Shaping a Minibinder Against an HxlR-Type Helix-Turn-Helix Protein

The binder covers a mixed surface on its target, an HTH hxlR-type domain-containing protein from Bacillales. One part is helical and rich in lysine and arginine. Beside it lie two strands and the proline-rich loop that joins them. The binder is a helical miniprotein of 82 residues.

Target sequence: MTSSPTTKHPDISLASCGYSRVLEIISNKWTSLVIYALENGSIRYGEMGRRIEGISKKMLTQTVRKLERDGLVQRHITPTVPPAVEYSLTPLGESLLLPMKELRQWARAHYASVEASRTAYDLANEKDSQSSTN

Starting binder sequence: SVLQEVIKEFIELYKGKNEFFVQFLKGTLKWAEQFERKKGRNVTIEEFKEYEKSVLEDIDLDDEKILRKLFKEVLKEFKKRQ

The predicted pose of the binder on its target:
Amino acid sequence: MTSSPTTKHPDISLASCGYSRVLEIISNKWTSLVIYALENGSIRYGEMGRRIEGISKKMLTQTVRKLERDGLVQRHITPTVPPAVEYSLTPLGESLLLPMKELRQWARAHYASVEASRTAYDLANEKDSQSSTN
Amino acid sequence: SVLQEVIKEFIELYKGKNEFFVQFLKGTLKWAEQFERKKGRNVTIEEFKEYEKSVLEDIDLDDEKILRKLFKEVLKEFKKRQ
């Protein structure tokens, strides 16, 4: 609280433009699930919908197009009969798989500790609040 | 056949202008060629409409919208030449 936000964030100023946008990508439920659905190769739109339980066609379409716009997913027509549209990760999209897996592994290993700390903090504040209400 | 000729004309129309349409139309041409060879007759209007329905069911909503417009153009010309 002692500094101007724009000049006193030395590690974040440039990273917050790119870093914050990448964090939004990997923290979005549907975006991350689409990336994981494509980790083993190209698949069709309908197969993605079946693999991602609960996603609507509208949300799936918006998600794959956002990822295509960001250069993480590519869309191509296969030369089958009849033709089909398939989606795959670009090399840039594939490069996100490891960071995403590392974060997921940290969460799996440590979220119970985070939750315990939050519970303890909330209990301490609840007791302070109750003692001060009189 | 009439449908194959119409499709070939639309491929030439969109070549260099919309590669997504060109690729899709090339696949449609292959379907029409195989269908007519197997049946020994031309594709009917109803068979083309069923083809359209089947391929549009498994694509995203934005592609479906633009491809539906393309199919309407092809169908219009196909009907005109019947």
């Amino acid at each position: 609280m002692t500094s101007s936000p724009t000049t006193k964030h030395p590690d974040i100023s440039l990273a917050s433009c790119g870093y914050s946008r990448v964090l939004e990508i990997i923290s979005n439920k549907w975006t991350s699930l689409v990336i994981y659905a494509l980790e083993n190769g190209s698949i069709r739109y309908g197969e993605m919908g079946r693999r991602i339980e609960g996603i609507s066609k509208k949300m799936l379409t918006q998600t794959v197009r956002k990822l295509e716009r960001d250069g993480l997913v590519q869309r191509h027509i296969t030369p089958t009969v009849p033709p089909a549209v398939e989606y795959s990760l670009t090399p840039l999209g594939e490069s996100l798989l490891l960071p995403m897996k590392e974060l997921r592994q940290w969460a799996r290993a440590h979220y119970a500790s985070v939750e315990a700390s939050r519970t303890a903090y909330d209990l301490a504040n609840e007791k302070d609040s109750q003692s001060s209400t009189n | 056949s009439v449908l194959q000729e119409v499709i070939k004309e639309f491929i030439e129309l969109y070549k260099g202008k919309n590669e997504f349409f060109v690729q899709f139309l090339k696949g449609t041409l292959k379907w029409a060629e195989q269908f007519e060879r197997k049946k020994g007759r031309n594709v009917t209007i109803e068979e083309f409409k069923e083809y359209e329905k089947s391929v549009l069911e498994d694509i995203d909503l934005d592609d479906e919208k633009i491809l539906r417009k393309l199919f309407k153009e092809v169908l219009k010309e196909f009907k005109k030449r019947q």

All structures and effects on binding described here are computed estimates, and none has been measured.

At the start, helix 2 of the binder lies along the target's strands and loop, from R75 to V85, while helix 3 meets target P82 and P83. The binder's next loop and the beginning of helix 4 face target K57, K58, T61 and R65. Each variant is made from the working design, the best so far, and compared with it.

Variant G27M+Q34W is predicted to bind more loosely than the working design. Both positions lie in helix 2, where G27 grazes target P83 and Q34 rests on target V81. The variant has no reliable modelled placement on the target. The larger side chains may crowd the target's loop, but their effects cannot be separated, and neither is kept.

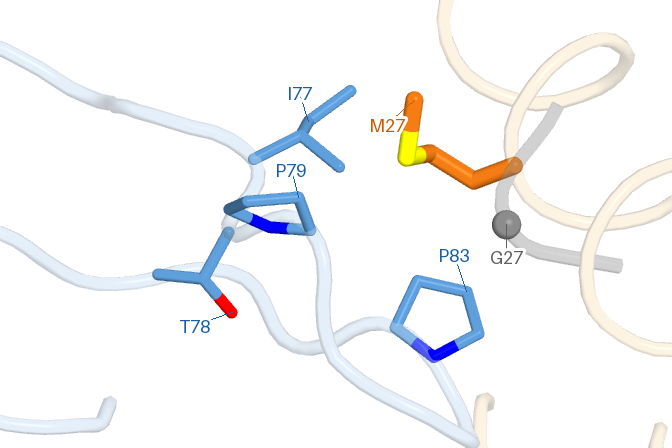
G27M with target I77, T78, P79 and P83; close-ups show the old side chain in gray, the new one in orange and target residues in blue. Dashes in these pictures mark polar contacts in a single prediction; the description keeps to bonds found in a majority of the models.

F24D is a large predicted impairment. The F24 ring, in helix 2, lies against target I77 and P83, and with aspartate the complex can no longer be modelled with confidence. A plausible cause is the cost of stripping water from a charge beside these nonpolar residues. F24 stays.

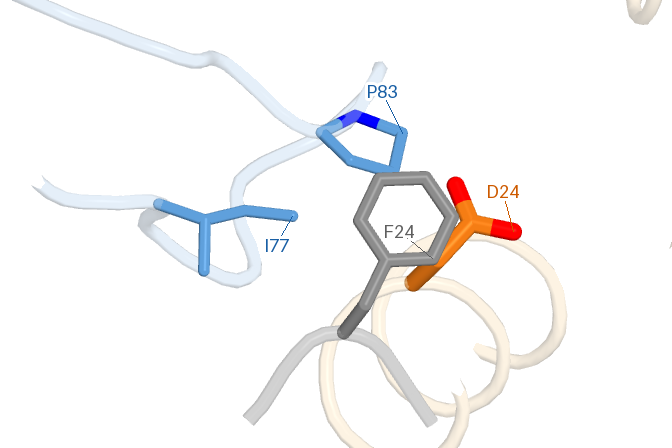
F24D with target I77 and P83.

With L61H, the binder is expected to grip the target less well. L61, at the start of helix 4, nestles against target K57, K58 and T61, and its backbone hydrogen bonds to T61. Histidine preserves the T61 contacts but loses the lysines. Lysine has a long hydrocarbon stem, which leucine probably suits better than a polar ring does. The mutation is dropped.

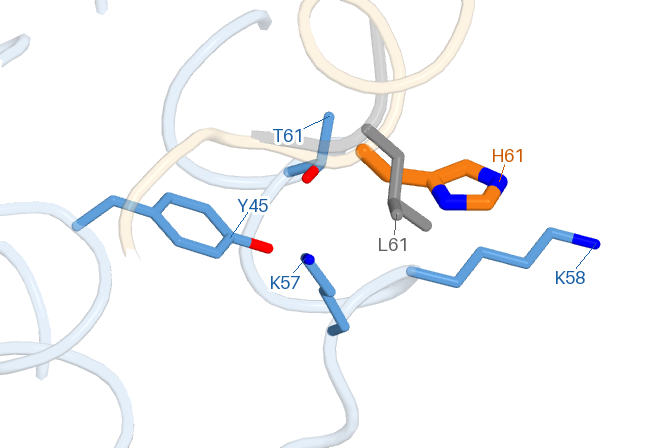
L61H with target Y45, K57, K58 and T61.

As a result of D60N, predicted affinity is neither gained nor lost. This binder loop residue still touches target Y45 and T61 and hydrogen bonds to Y87, but gives up its salt bridge to R65. Binder D63 also loses R65, while D62 picks it up and E64 pairs with target K57. These exchanges may roughly cancel, and the working design is unchanged.

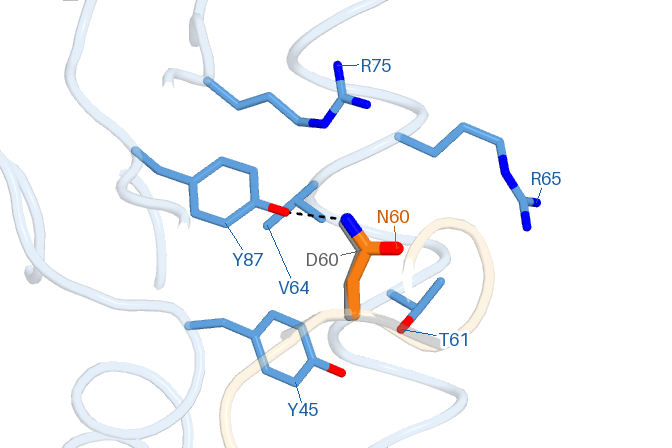
D60N with target Y45, T61, V64, R65, R75 and Y87.

Y51F produces tighter predicted binding. Either ring, projecting from helix 3, sits against target P82 and P83, so removing the hydroxyl may simply make a better match for a nonpolar patch. Elsewhere, binder K30 gains a hydrogen bond to the backbone of target P79, and E64 a salt bridge to target K57. Y51F enters the working design.

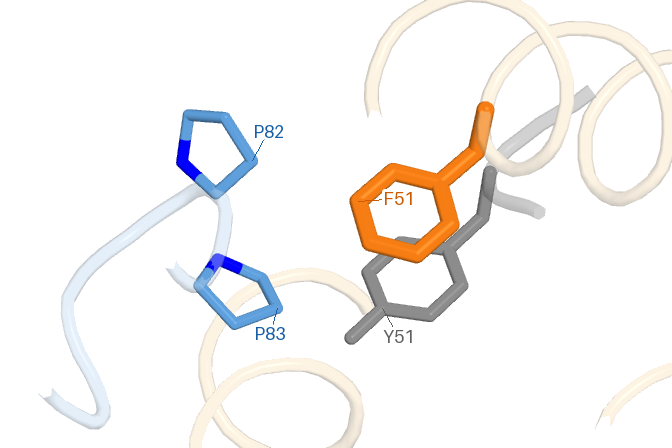
Y51F with target P82 and P83.

D60S is predicted to be a stronger binder than the working design. Serine remains against target Y45 and T61 but gives up the R65 salt bridge and the Y87 hydrogen bond. Nearby, binder L56 and E57 gain backbone hydrogen bonds to target K57. Since asparagine removed the charge without benefit, serine's smaller size may be what helps, letting this stretch of backbone settle against the target. D60S is carried forward.

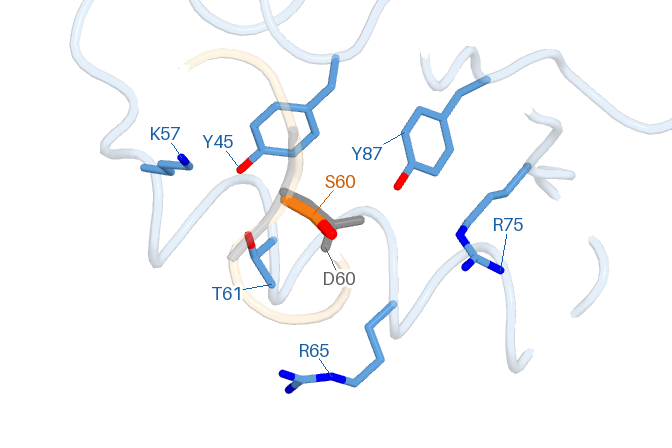
D60S with target Y45, K57, T61, R65, R75 and Y87.

Variant D63S is predicted to bind far more loosely. In helix 4, the salt bridge from D63 to target R75 becomes a hydrogen bond from serine. The binder also loses the hydrogen bonds from K30 to target P79 and from L56 to target K57. This charge pair seems to steady the wider interface, so D63 is retained.

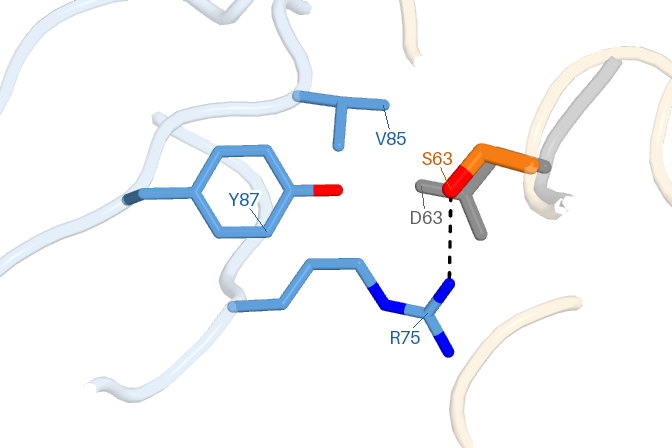
D63S with target R75, V85 and Y87.

S54M makes no appreciable predicted difference. S54, in helix 3, has no consistent contact with the target, whereas methionine reaches target P82. Holding a flexible side chain still may cost as much as the contact returns. The mutation is not adopted.

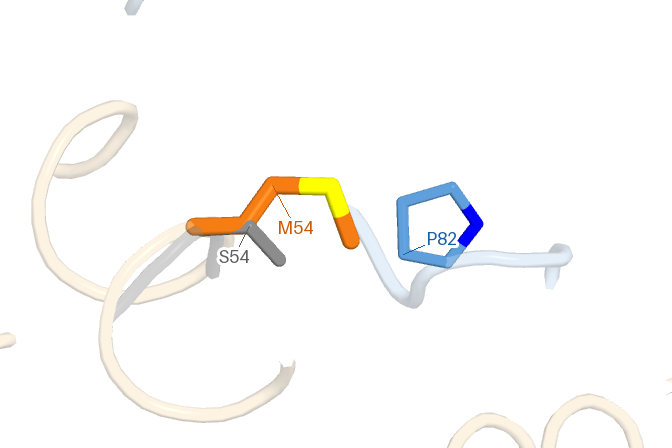
S54M with target P82.

With G27L+I59Y, the modelled grip is much worse. Leucine in helix 2 presses on target I77, P79 and P83, where glycine only skimmed the surface. Tyrosine in the binder's loop keeps isoleucine's contacts with target K57 and V85, adds P83 and A84, and hydrogen bonds to the P83 backbone. However, binder K30 loses target P79 and binder Q34 loses target V81. The extra bulk may displace helix 2, although neither mutation can be blamed alone. The pair is discarded.

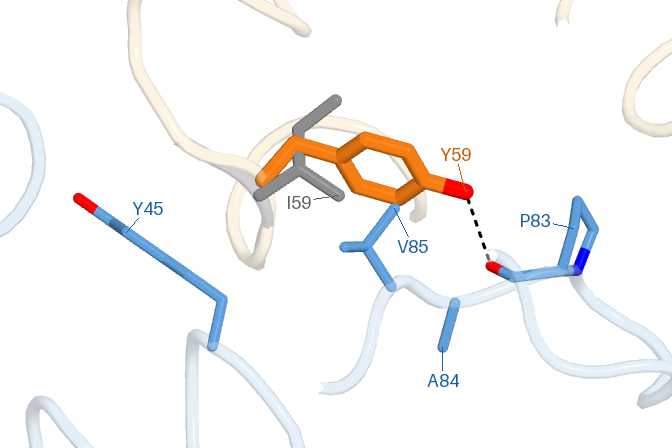
I59Y with target Y45, P83, A84 and V85.

L56V leaves predicted affinity about where it was. This helix 3 residue binds target K57 through its backbone, which valine does equally well. Binder E57 loses its bond to K57 and binder D58 its salt bridge to target R50, with no evident penalty. L56 remains.

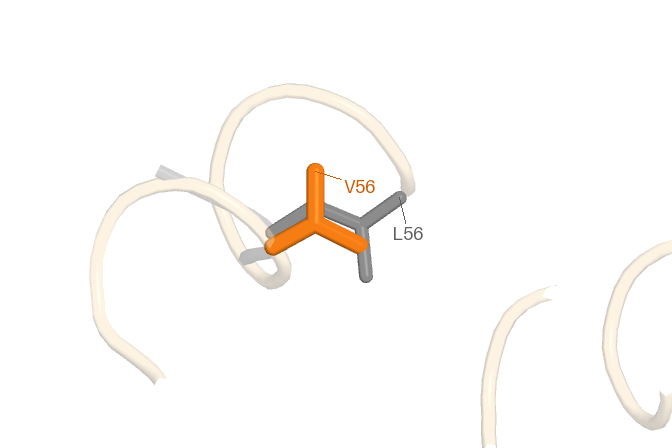
L56V, with no target residue near enough to be drawn.

D58S produces roughly equivalent predicted binding. Aspartate in helix 3 forms salt bridges with target R44 and R50, while serine only brushes Y45 and G46. Salt bridges exposed to water often contribute little, which may be the case here. The working design keeps D58.

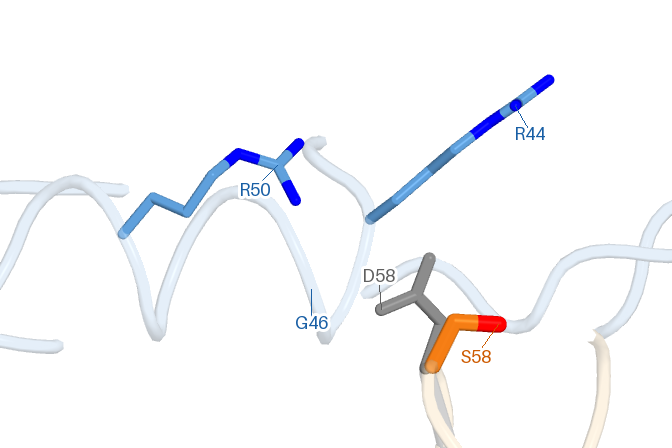
D58S with target R44, G46 and R50.

F20E+F24A is a stronger binder in the prediction. In helix 2, F20 lay against target R75, I77 and V85; glutamate keeps the I77 contact and forms a salt bridge with R75. Alanine makes only slight contact with target I77 and P83, where F24 rested. Binder Q23 now reaches target P79, and binder L67 reaches I77. Charge pairing and a closer fit could both contribute, and the credit cannot be divided. The result does suggest that the trouble with F24D involved its charge more than the missing ring alone. Both mutations join the working design.

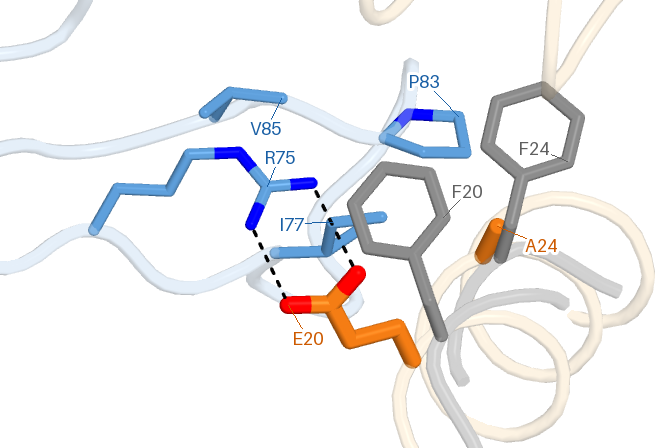
F20E+F24A with target R75, I77, P83 and V85.

Variant F21P+Q23K is expected to bind more loosely. Position 21 makes no lasting target contact with either residue, but proline lacks the amide hydrogen used in helical bonding and may disturb helix 2. Lysine at 23 keeps glutamine's contact with target I77 but loses P79, and binder L67 parts from I77. Either mutation could be responsible, and neither is retained.

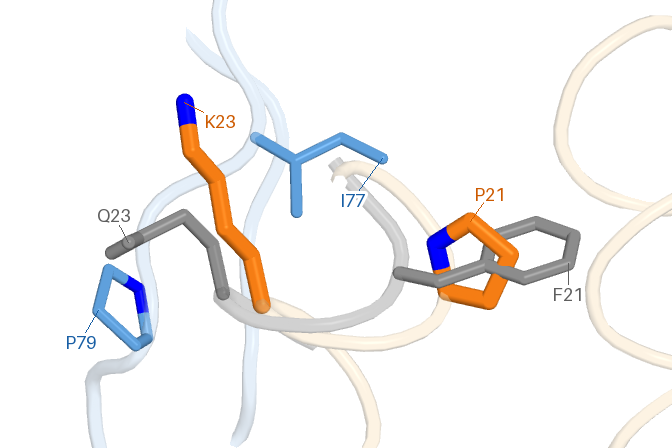
F21P+Q23K with target I77 and P79.

E20L+K26P brings a large predicted impairment. Leucine still touches target R75 and I77 but cannot form the salt bridge. Proline replaces a lysine that grazed target P79 and may kink the middle of helix 2. Binder Q23, D58 and L67 lose their contacts with target P79, R50 and I77, respectively. The lost charge and the proline are not tested apart, and the pair is set aside.

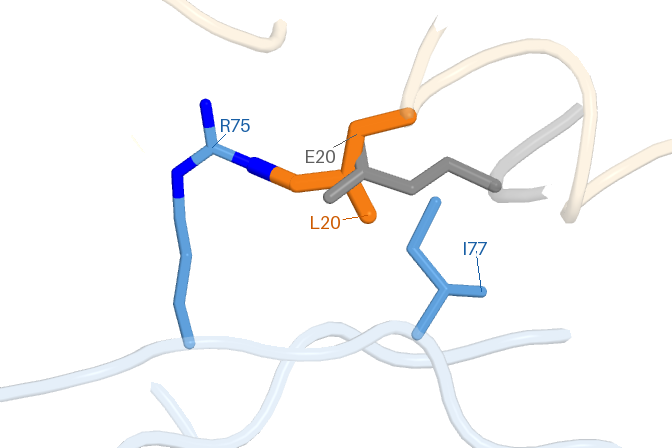
E20L with target R75 and I77.

With E64Q, the binder is predicted to hold the target about as well. The salt bridge from this helix 4 residue to target K57 fades to a marginal contact, and binder L56 loses its backbone bond to K57. These interactions appear dispensable here, but with nothing gained, E64 stays.

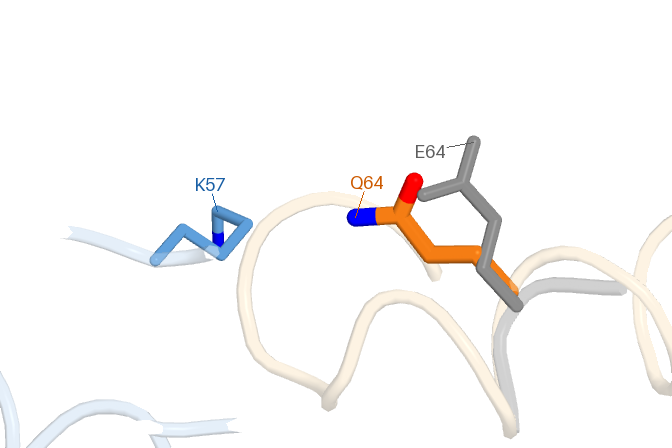
E64Q with target K57.

As a result of T28D, predicted affinity falls. Threonine and aspartate alike are only just within reach of target P83, so the contacts do not explain the loss. Aspartate may weaken helix 2 or sit poorly near the nonpolar loop. T28 is kept.

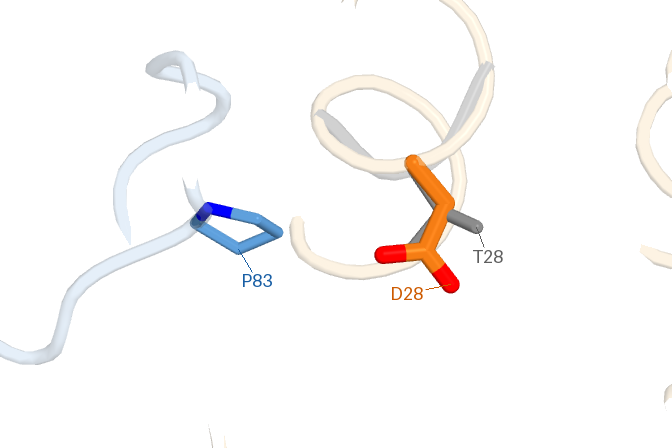
T28D with target P83.

I59F+L61P produces much looser predicted binding. Phenylalanine spreads over target P83, A84 and V85 but loses the backbone hydrogen bond from I59 to target K57. Proline, which cannot donate a backbone hydrogen bond, gives up leucine's contacts with target K57, K58 and T61 and touches Y45 instead. Binder L56, S60 and E64 also lose contacts with K57 or T61. Together the mutations seem to unseat this segment, and they are not carried forward.

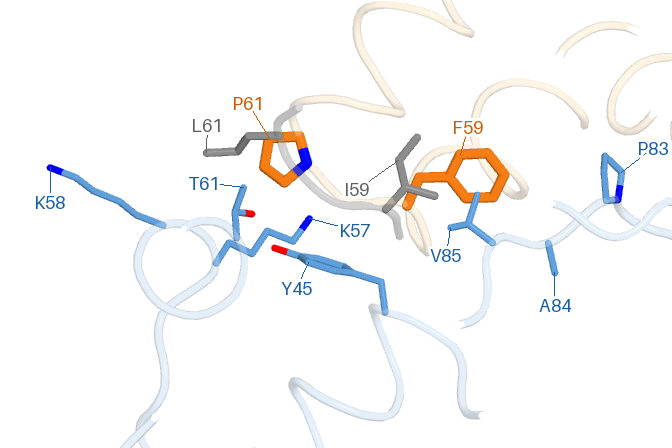
I59F+L61P with target Y45, K57, K58, T61, P83, A84 and V85.

E57Y+L61F is predicted to be a far weaker binder. Binder E57, in helix 3, had a backbone hydrogen bond to target K57, and L61 lay against target K57, K58 and T61. Neither aromatic replacement maintains contact with the target, and binder L67 loses target I77. The effects are not separable, though the result agrees with L61H in suggesting that rings fit poorly at 61. Both mutations are dropped.

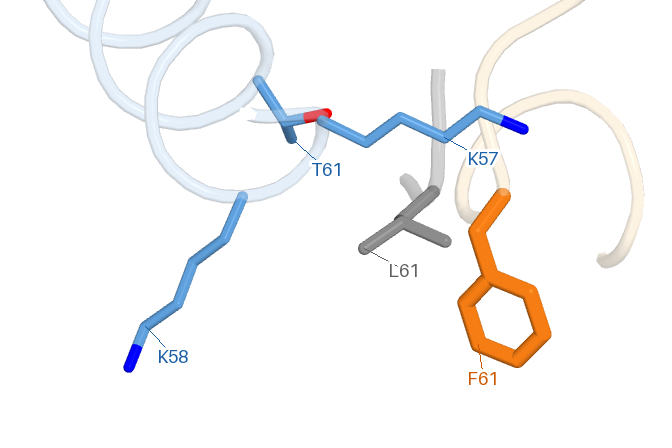
L61F with target K57, K58 and T61.

The best design overall therefore carries F20E+F24A+Y51F+D60S. It is predicted to bind far better than the starting design, and its interface is modelled with confidence.

Final binder sequence: SVLQEVIKEFIELYKGKNEEFVQALKGTLKWAEQFERKKGRNVTIEEFKEFEKSVLEDISLDDEKILRKLFKEVLKEFKKRQ

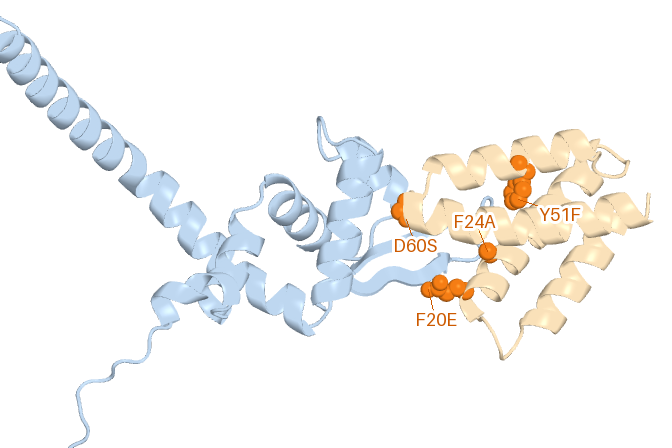
The final complex, with the target in pale blue, the binder in pale orange and side chains that differ from the start as orange spheres.

Along the target's strands and loop, the predictions favor an acidic binder residue at 63 to pair with target R75, glutamate at 20 together with alanine at 24, and phenylalanine at 51 against target P82 and P83. Binder Q23, K30, W31 and L67 complete the cover of target I77, P79 and V81. On the helical side, they favor a small serine at 60 and leucine at 61 against target K57, K58 and T61, with the preceding binder backbone bonding to K57. The charges at binder 58 and 64 appear optional.

The predictions disfavor aspartate at binder 24 or 28 and histidine at 61. Bulky residues at 27, aromatics at 59 or 61, and prolines in helix 2 or at 61 also belong to poorer variants, although that evidence comes from paired mutations. On this surface, a close fit and a well-placed charge appear to matter more than added bulk.